# Reading the interface of a nanobody against a putative HNH endonuclease

The starting design is a 122-residue nanobody (VHH): EVQLVESGGGVVQPGGSLRLSCAASGFTSSRATMYWYRQAAGIERELIASIDSVGDTKYVDSVKGRFTISRDNSENTMYLQMNSLRAEDTGLYYCARPTPGYGPSPGDFFYWGQGTLVTVSS

Its target is a putative HNH endonuclease, possibly a single domain of it: MPKQLLPHLEEIQRRYTYDPETGALCWRINQRRAKAGSPAGSVYSNGYLMVYVAGQPTLAHRVAWVLVTGEEPPDVIDHADRNPLNNAWTNLRASSMRLNQGNRTPTRGRKLPMGVREQGNKYAARMTQRGASIHLGTFGTIPEAEAAYRKAKAEYFC

In silico complex, binder last:
């Protein structure tokens, strides 16, 4: 992958969109084998989502970083939940900043992921579309409910 | 130091208009994805609109067609033009920019402004 991404910012902006809430990376315009608005990238054997920049496979979460911040990503970006396919912005961490912020506490962080509510001993996933609440299912674990929410959001935001 | 300052809130009648401003400092706002959120009393902040680095906008259905994001890059300022205001639009309006993650905790890591109050009442 390219050592720096900002030199390719125009290409990145032309090809891709990123939704920080869902982590979805999508095509901005039609490509040879892809429709605008559809999910971009392929999962490689290392478990990471990869997209092309300057003709080279490039980590999708590094492209997401550039798209949302307009800055070069740090050398290492960690996935806080250890799921390399979860590229939601709240799941991406800069490793060097982690060391410098060892005592930092989120001021008002959410107890549950976006779109997830407790429902008895289970977790409900819901999203709002056109002012209406859409029930996406009830799940035994938070990761299951969150995955349902992310899938539905990606389908609507792409 | 990243700072966001919202302004332009006030009291308006239903059907009225307001333009909110989000003055940014410490980063180039036109190169980042920027967000508008609002918060009615007693509930969580909700996303209402976004504008990405190429100027593409997204809106939630409840504001689509009534609210418009724009930018003035020379002033590093984002705007939210709100037309056809309704009682349910009442709340604190925040602009936001994603921040790099710090520490192991999940959650929303955004730079926020102080909010600007919009009251729509007859």
């Amino acid at each position: 992958m390219p050592k720096q991404l900002l030199p390719h910012l125009e290409e990145i902006q032309r090809r891709y969109t990123y939704d920080p809430e869902t982590g979805a990376l999508c095509w901005r315009i039609n490509q040879r084998r892809a429709k605008a608005g559809s999910p971009a990238g392929s999962v490689y054997s290392n478990g990471y989502l990869m997209v092309y920049v300057a003709g080279q496979p490039t980590l999708a979460h590094r492209v997401a970083w550039v798209l949302v911040t307009g800055e070069e990503p740090p050398d290492v970006i960690d996935h806080a939940d250890r799921n390399p396919l979860n590229n939601a912005w709240t799941n991406l961490r800069a490793s060097s900043m982690r060391l410098n912020q060892g005592n930092r506490t989120p001021t008002r962080g959410r107890k549950l992921p976006m779109g997830v509510r407790e429902q008895g001993n289970k977790y409900a996933a819901r999203m709002t579309q056109r002012g209406a609440s859409i029930h996406l299912g009830t799940f035994g674990t938070i990761p299951e409910a969150e995955a349902a929410y992310r899938k539905a959001k990606a389908e609507y935001f792409c | 130091e990243v700072q966001l300052v919202e302004s332009g809130g006030g009291v308006v009648q239903p059907g009225g208009s307001l333009r909110l401003s989000c003055a940014a400092s410490g980063f180039t706002s036109s190169r980042a994805t920027m967000y508008w959120y609002r918060q009615a009393a007693g509930i969580e902040r909700e996303l209402i609109a976004s504008i990405d680095s190429v100027g593409d906008t997204k809106y939630v259905d409840s504001v689509k067609g009534r609210f418009t994001i724009s930018r003035d890059n020379s002033e590093n300022t984002m705007y939210l033009q709100m037309n056809s205001l309704r009682a349910e639009d009442t709340g604190l309006y925040y602009c936001a920019r994603p921040t790099p993650g710090y520490g192991p905790s999940p959650g929303d890591f955004f730079y926020w402004g102080q909010g600007t109050l919009v009251t729509v009442s007859s």

All structures and outcomes here are computed, and none is measured in a lab. Residues are numbered sequentially along each chain, without an antibody numbering scheme.

All three binding loops reach the target. CDR1 lies along target residues V68 to G70, forming backbone hydrogen bonds, while CDR2 meets target Q13 and R28. CDR3 rests against target W65, V68, W89 and R93 and forms salt bridges with target E71 and R110.

Each mutant is made from and ranked against the reference, the best design so far, which at first is the starting design.

## 1. K58S and D108T

What happens when K58S in CDR2 is paired with D108T in CDR3?

Result: The pair is expected to reduce affinity and is dropped. Binder K58 has no lasting target contact, but D108 forms a salt bridge with target R110 that threonine cannot replace. That loss is a plausible cause, though neither mutation is isolated and the mutant has no reliable pose.

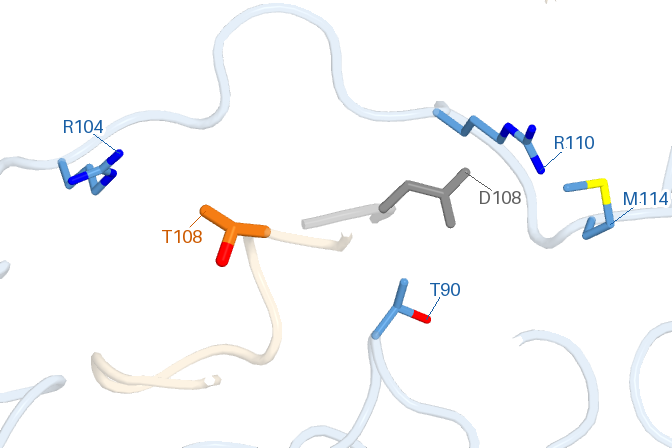
D108T on the reference pose, with the old side chain gray, the new one orange and target T90, R104, R110 and M114 blue. These views use one predicted model apiece and draw its polar contacts as dashes; the text counts only contacts that most of the models share.

## 2. A32Y

How does A32Y in CDR1 fare?

Result: It is predicted to be harmful, so alanine stays. Binder A32 sits against target T69, between two binder residues that hydrogen-bond to the target backbone. Tyrosine may be too bulky there, although the mutant cannot be placed with confidence.

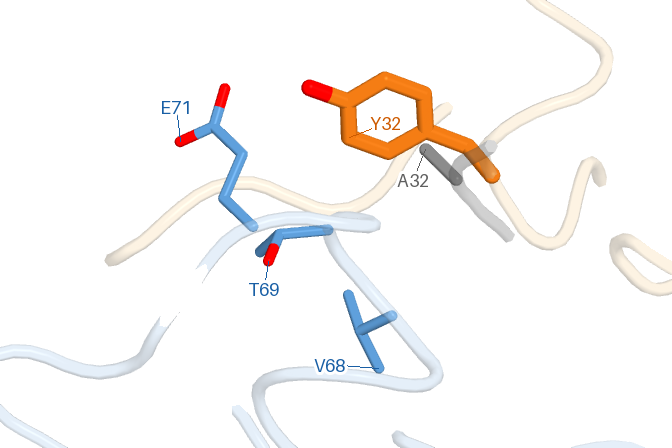
A32Y beside target V68, T69 and E71.

## 3. S53R and G107L

What follows from S53R in CDR2 with G107L in CDR3?

Result: These mutations are expected to reduce affinity, and the reference stands. Binder S53 hydrogen-bonds to target Q13, while G107 has no consistent partner. A long arginine may not fit where serine does, but the mutant's pose is uncertain and leucine could also be responsible.

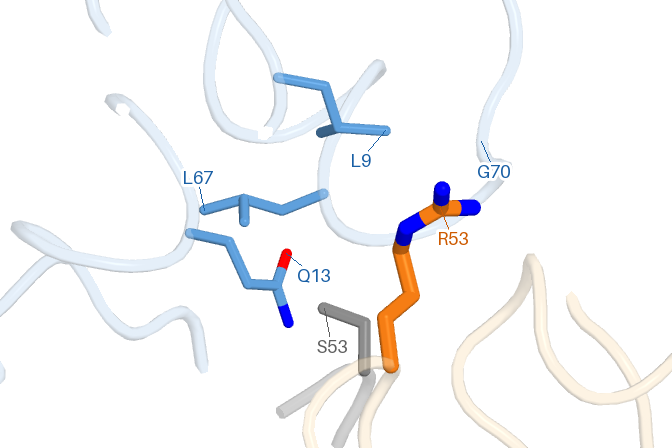
S53R with target L9, Q13, L67 and G70.

## 4. P98Y

What does P98Y do in CDR3?

Result: It is expected to enhance affinity greatly, and this mutant becomes the reference. Proline rests on target V68 and W89. In a shifted pose, tyrosine keeps both contacts and also reaches target P20, suggesting that its broad ring covers this hydrophobic patch more fully.

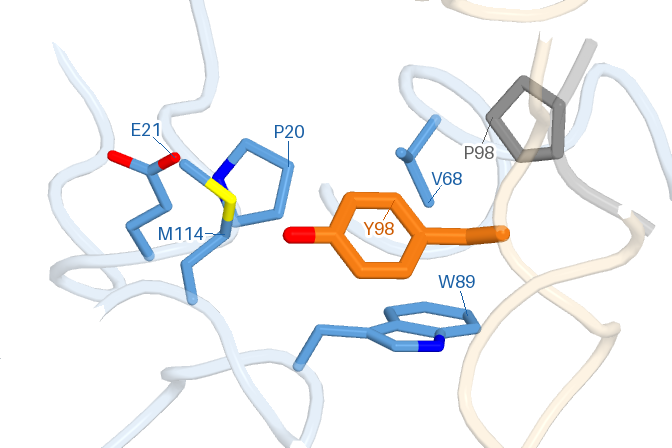
P98Y among target P20, E21, V68 and W89.

## 5. Y98G

How does Y98G at the same position compare?

Result: Glycine is predicted to be very harmful, so tyrosine is retained. The mutation removes the ring lying against target P20, V68 and W89, and no dependable pose remains. This supports the inference that the patch needs a substantial side chain.

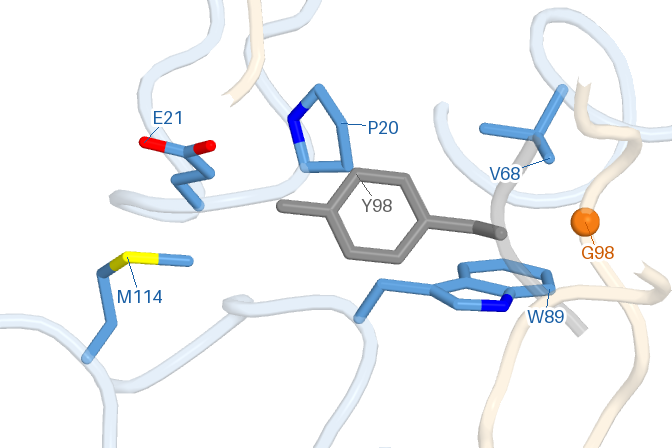
Y98G among target P20, E21, V68 and W89.

## 6. D52G

What is the effect of D52G in CDR2?

Result: The mutation is expected to reduce affinity sharply and is discarded. Binder D52 forms a salt bridge with target R28. Glycine has no charge to offer, and the mutant's placement becomes uncertain, so this pairing probably helps anchor CDR2.

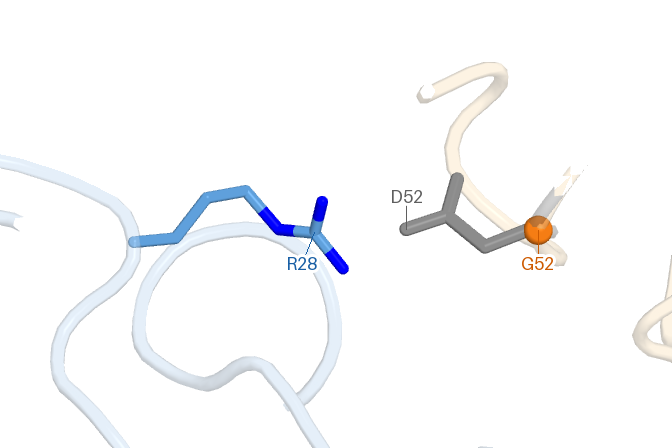
D52G on the reference pose, beside target R28.

## 7. P100G

How does CDR3 respond to P100G?

Result: The change is predicted to be very harmful, and proline stays. Binder P100 only grazes target W65, T69, E71 and W89, and glycine, in a shifted pose, grazes target W65, W89 and A94. Such light contacts do not explain the effect. Proline's rigid ring may instead hold the loop in shape.

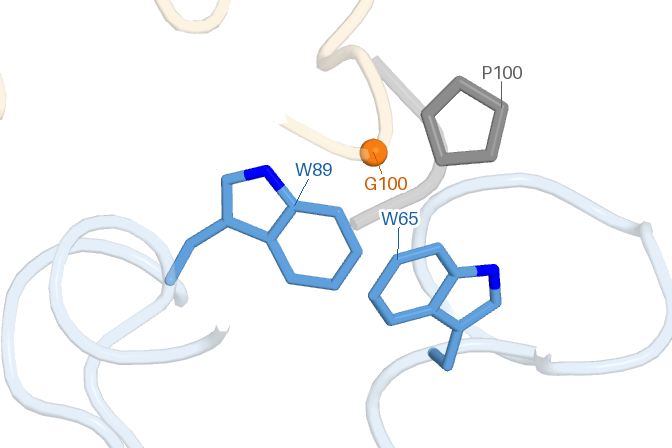
P100G near target W65 and W89, with the old binder laid onto the new pose.

## 8. Y98F and P104L

What comes of combining Y98F and P104L in CDR3?

Result: Together they are expected to reduce affinity greatly, and neither is kept. Binder F98 still meets target P20, V68 and W89. The pose shifts, and L104 reaches target P143, whereas P104 has no stable contact. The cost could lie in losing the tyrosine hydroxyl or the proline's stiffness, but the contacts do not settle it.

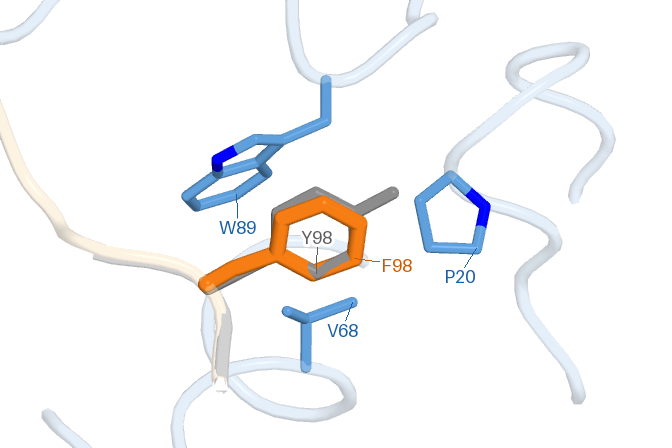
Y98F with target P20, V68 and W89, overlaid in the new pose.

## 9. G101R

What does G101R in CDR3 change?

Result: Arginine is predicted to be helpful and enters the reference. Glycine merely brushes target W65 and W89. After a shift in pose, binder R101 lies against target R93 and makes a backbone hydrogen bond with target A94, which binder Y102 now contacts too. This fit along a target strand apparently outweighs bringing two arginines together.

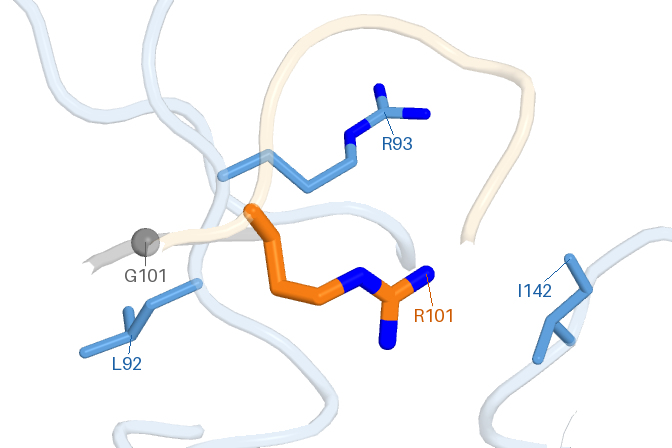
G101R with target L92, R93 and I142, overlaid in the new pose.

## 10. T99K

Where does T99K in CDR3 rank?

Result: It is expected to enhance affinity and is carried forward. Threonine and lysine both make a backbone hydrogen bond to target W89. The pose moves, but no new contact explains the gain.

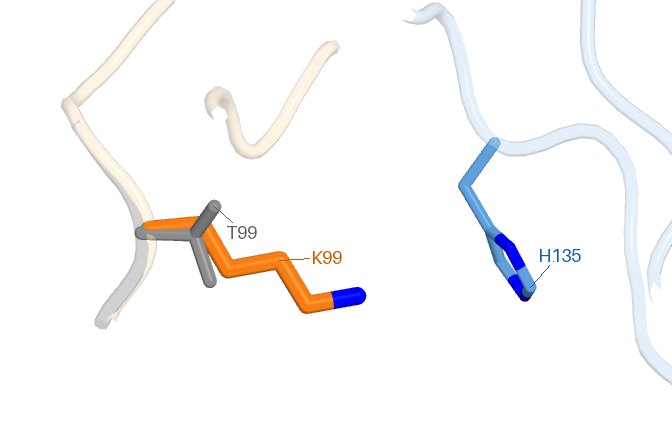
T99K with target H135, overlaid in the new pose.

## 11. V54D and F109E

How do V54D in CDR2 and F109E in CDR3 fare together?

Result: The pair is predicted to be very harmful and is set aside. Binder V54 leans on target Q13 and R28, and binder F109 on target T90. Charged groups may be costly to bury at these sites, but without a trustworthy pose or single mutants, the blame cannot be divided.

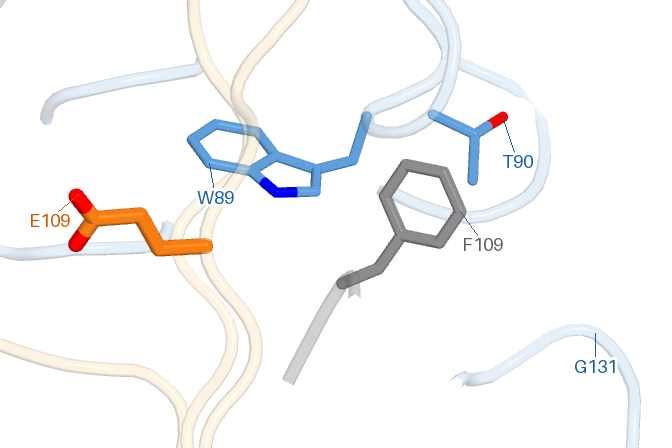
F109E on the reference pose, with target W89, T90 and G131.

## 12. P100W

What happens with P100W in CDR3?

Result: Tryptophan is expected to reduce affinity, leaving the reference unchanged. It keeps proline's contact with target W65 and adds target P74 and A94, while binder T33 gains packing against target V68 as the pose shifts. As with glycine, losing proline's backbone constraint may be what matters, despite the added contacts.

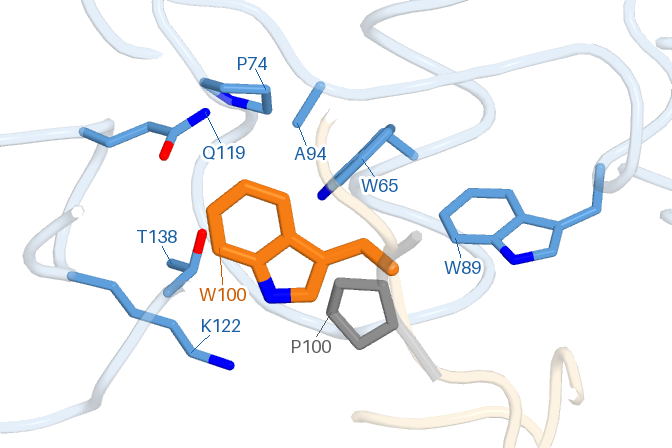
P100W with target W65, P74, W89 and A94, overlaid in the new pose.

## 13. S53T and V54L

What do S53T and V54L do side by side in CDR2?

Result: They are predicted to be very harmful and are dropped. Binder T53 keeps the hydrogen bond to target Q13 and also presses against it, while L54 still meets target Q13 and R28. However, the pose shifts, and binder A32, T33 and R97 lose their respective links to target T69, V68 and E71. Extra bulk at either position may lever the other loops away.

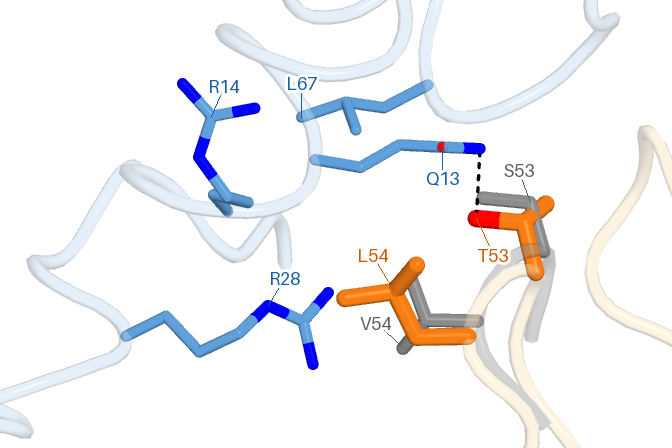
S53T and V54L beside target Q13, R14, R28 and L67.

## 14. T33M and F109T

How does T33M in CDR1 with F109T in CDR3 compare?

Result: This combination is expected to enhance affinity and becomes the reference. In a shifted pose, binder M33 keeps the backbone hydrogen bond to target V68 and nestles against target Y18, P20, L67 and V68. Binder T109 only skims target W89 and T90, where phenylalanine rests on T90. Methionine's hydrophobic packing is a plausible explanation, but neither mutation is tested alone.

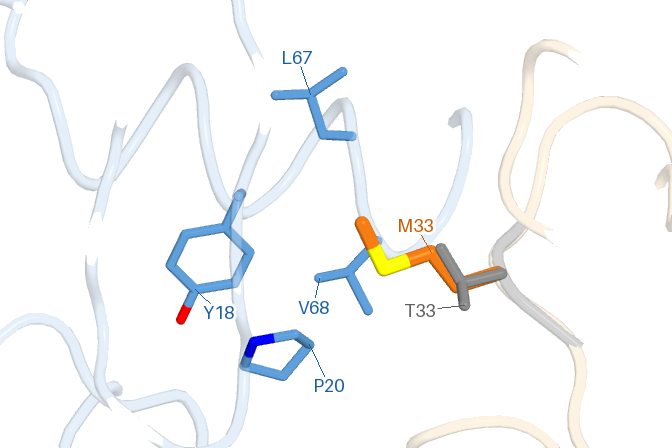
T33M with target Y18, P20, L67 and V68, overlaid in the new pose.

## 15. R31L and P100L

What follows from R31L in CDR1 with P100L in CDR3?

Result: The pair is predicted to be harmful, so neither is adopted. Binder R31 contacts target L9 and shares a backbone hydrogen bond with target G70, whereas L31 only brushes that area. Binder L100 trades proline's contact with target W65 for target T69 and E71. In the shifted pose, binder T28 and S29 gain contacts with target E71 and G70, but binder R97 loses its salt bridge to E71. The losses seem to dominate, even though binder R101 is no longer near the like charge of target R93.

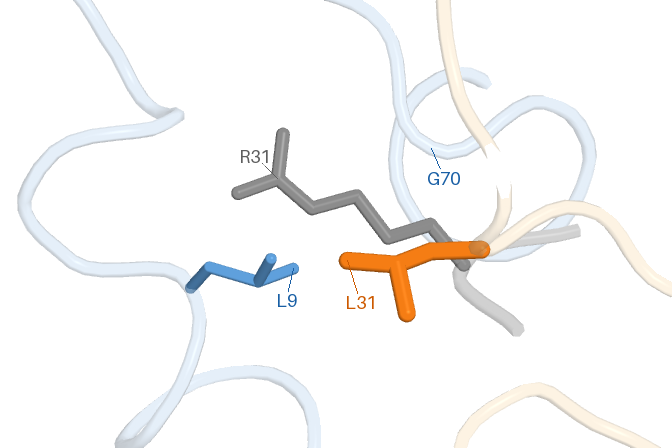
R31L with target L9 and G70, overlaid in the new pose.

## 16. D56G

What is the effect of D56G in CDR2?

Result: It is predicted to be harmless but brings no clear gain, so the reference keeps aspartate. Glycine gives up a salt bridge with target R28 and finds no regular partner. Binder D52 pairs with the same arginine and appears to be the more important of the two acids.

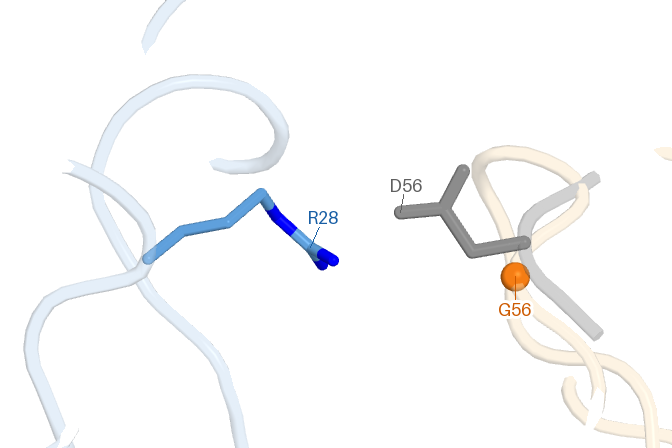
D56G beside target R28.

## 17. A32G

How does CDR1 respond to A32G?

Result: Glycine is expected to reduce affinity and is not kept. Packing against target T69 fades to a light touch, binder R31 loses its contacts with target L9 and G70, and binder R97 loses its salt bridge with target E71. New hydrogen bonds from binder T28 and S29 to target E71 and G70 apparently do not compensate. Alanine's methyl group may help seat the loop.

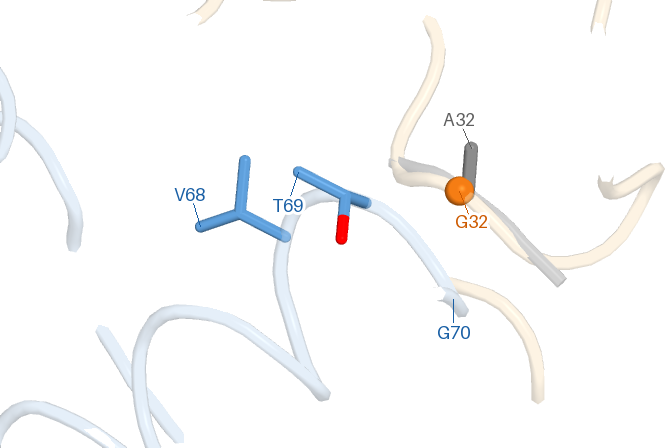
A32G beside target V68, T69 and G70.

## 18. V54E and Y102L

What comes of V54E in CDR2 with Y102L in CDR3?

Result: These mutations are predicted to be very harmful, and the reference holds. Binder V54 sits against target Q13 and R28, and binder Y102 against target A94. Either the added charge or the missing ring could disturb that packing, but the mutant has no reliable pose to examine.

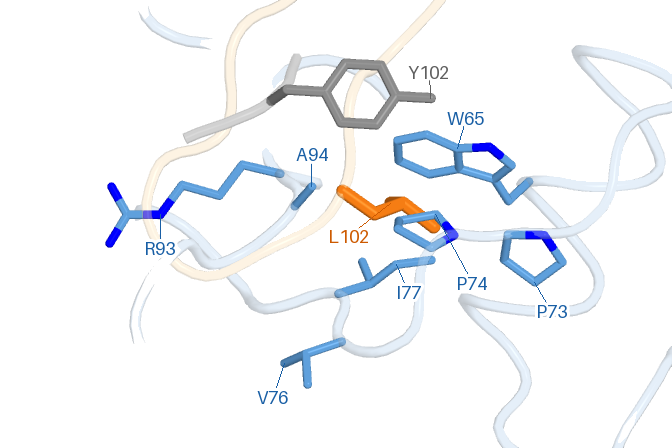
Y102L on the reference pose, with target W65, P74, R93 and A94.

## The best design and what the predictions favor

The top-ranked design carries T33M, P98Y, T99K, G101R and F109T, which together are expected to enhance affinity greatly over the start. Its interface is predicted with confidence.

Its sequence is: EVQLVESGGGVVQPGGSLRLSCAASGFTSSRAMMYWYRQAAGIERELIASIDSVGDTKYVDSVKGRFTISRDNSENTMYLQMNSLRAEDTGLYYCARYKPRYGPSPGDTFYWGQGTLVTVSS

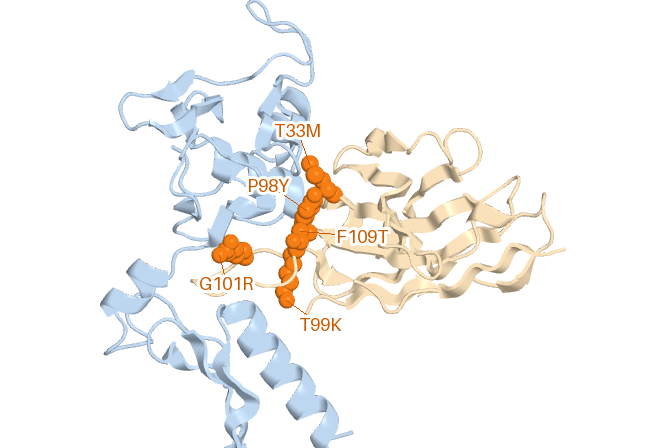
The whole final complex, with the target pale blue, the binder pale orange and the side chains that differ from the start as orange spheres.

The predictions favor covering the target's hydrophobic patch around P20, V68 and W89 with tyrosine at binder position 98. Binder M33 extends that coverage, though it is tested only alongside T109. Backbone hydrogen bonds to target V68, G70 and A94 also hold the interface. Small alanine at binder position 32, rigid proline at 100 and arginine at 101 seem to position the loops, and lysine is favored at 99 for reasons the contacts leave open.

In CDR2, the predictions favor an acid at 52 facing target R28, while the one at 56 is dispensable. Compact serine and valine appear to suit binder positions 53 and 54, although all the evidence there comes from paired mutations.

The predictions argue against glycine at binder positions 32, 52, 98 and 100, bulky rings at 32 and 100, and probably extra size or charge at 53 and 54. They also warn against gaining a local contact at the expense of those made by the other loops.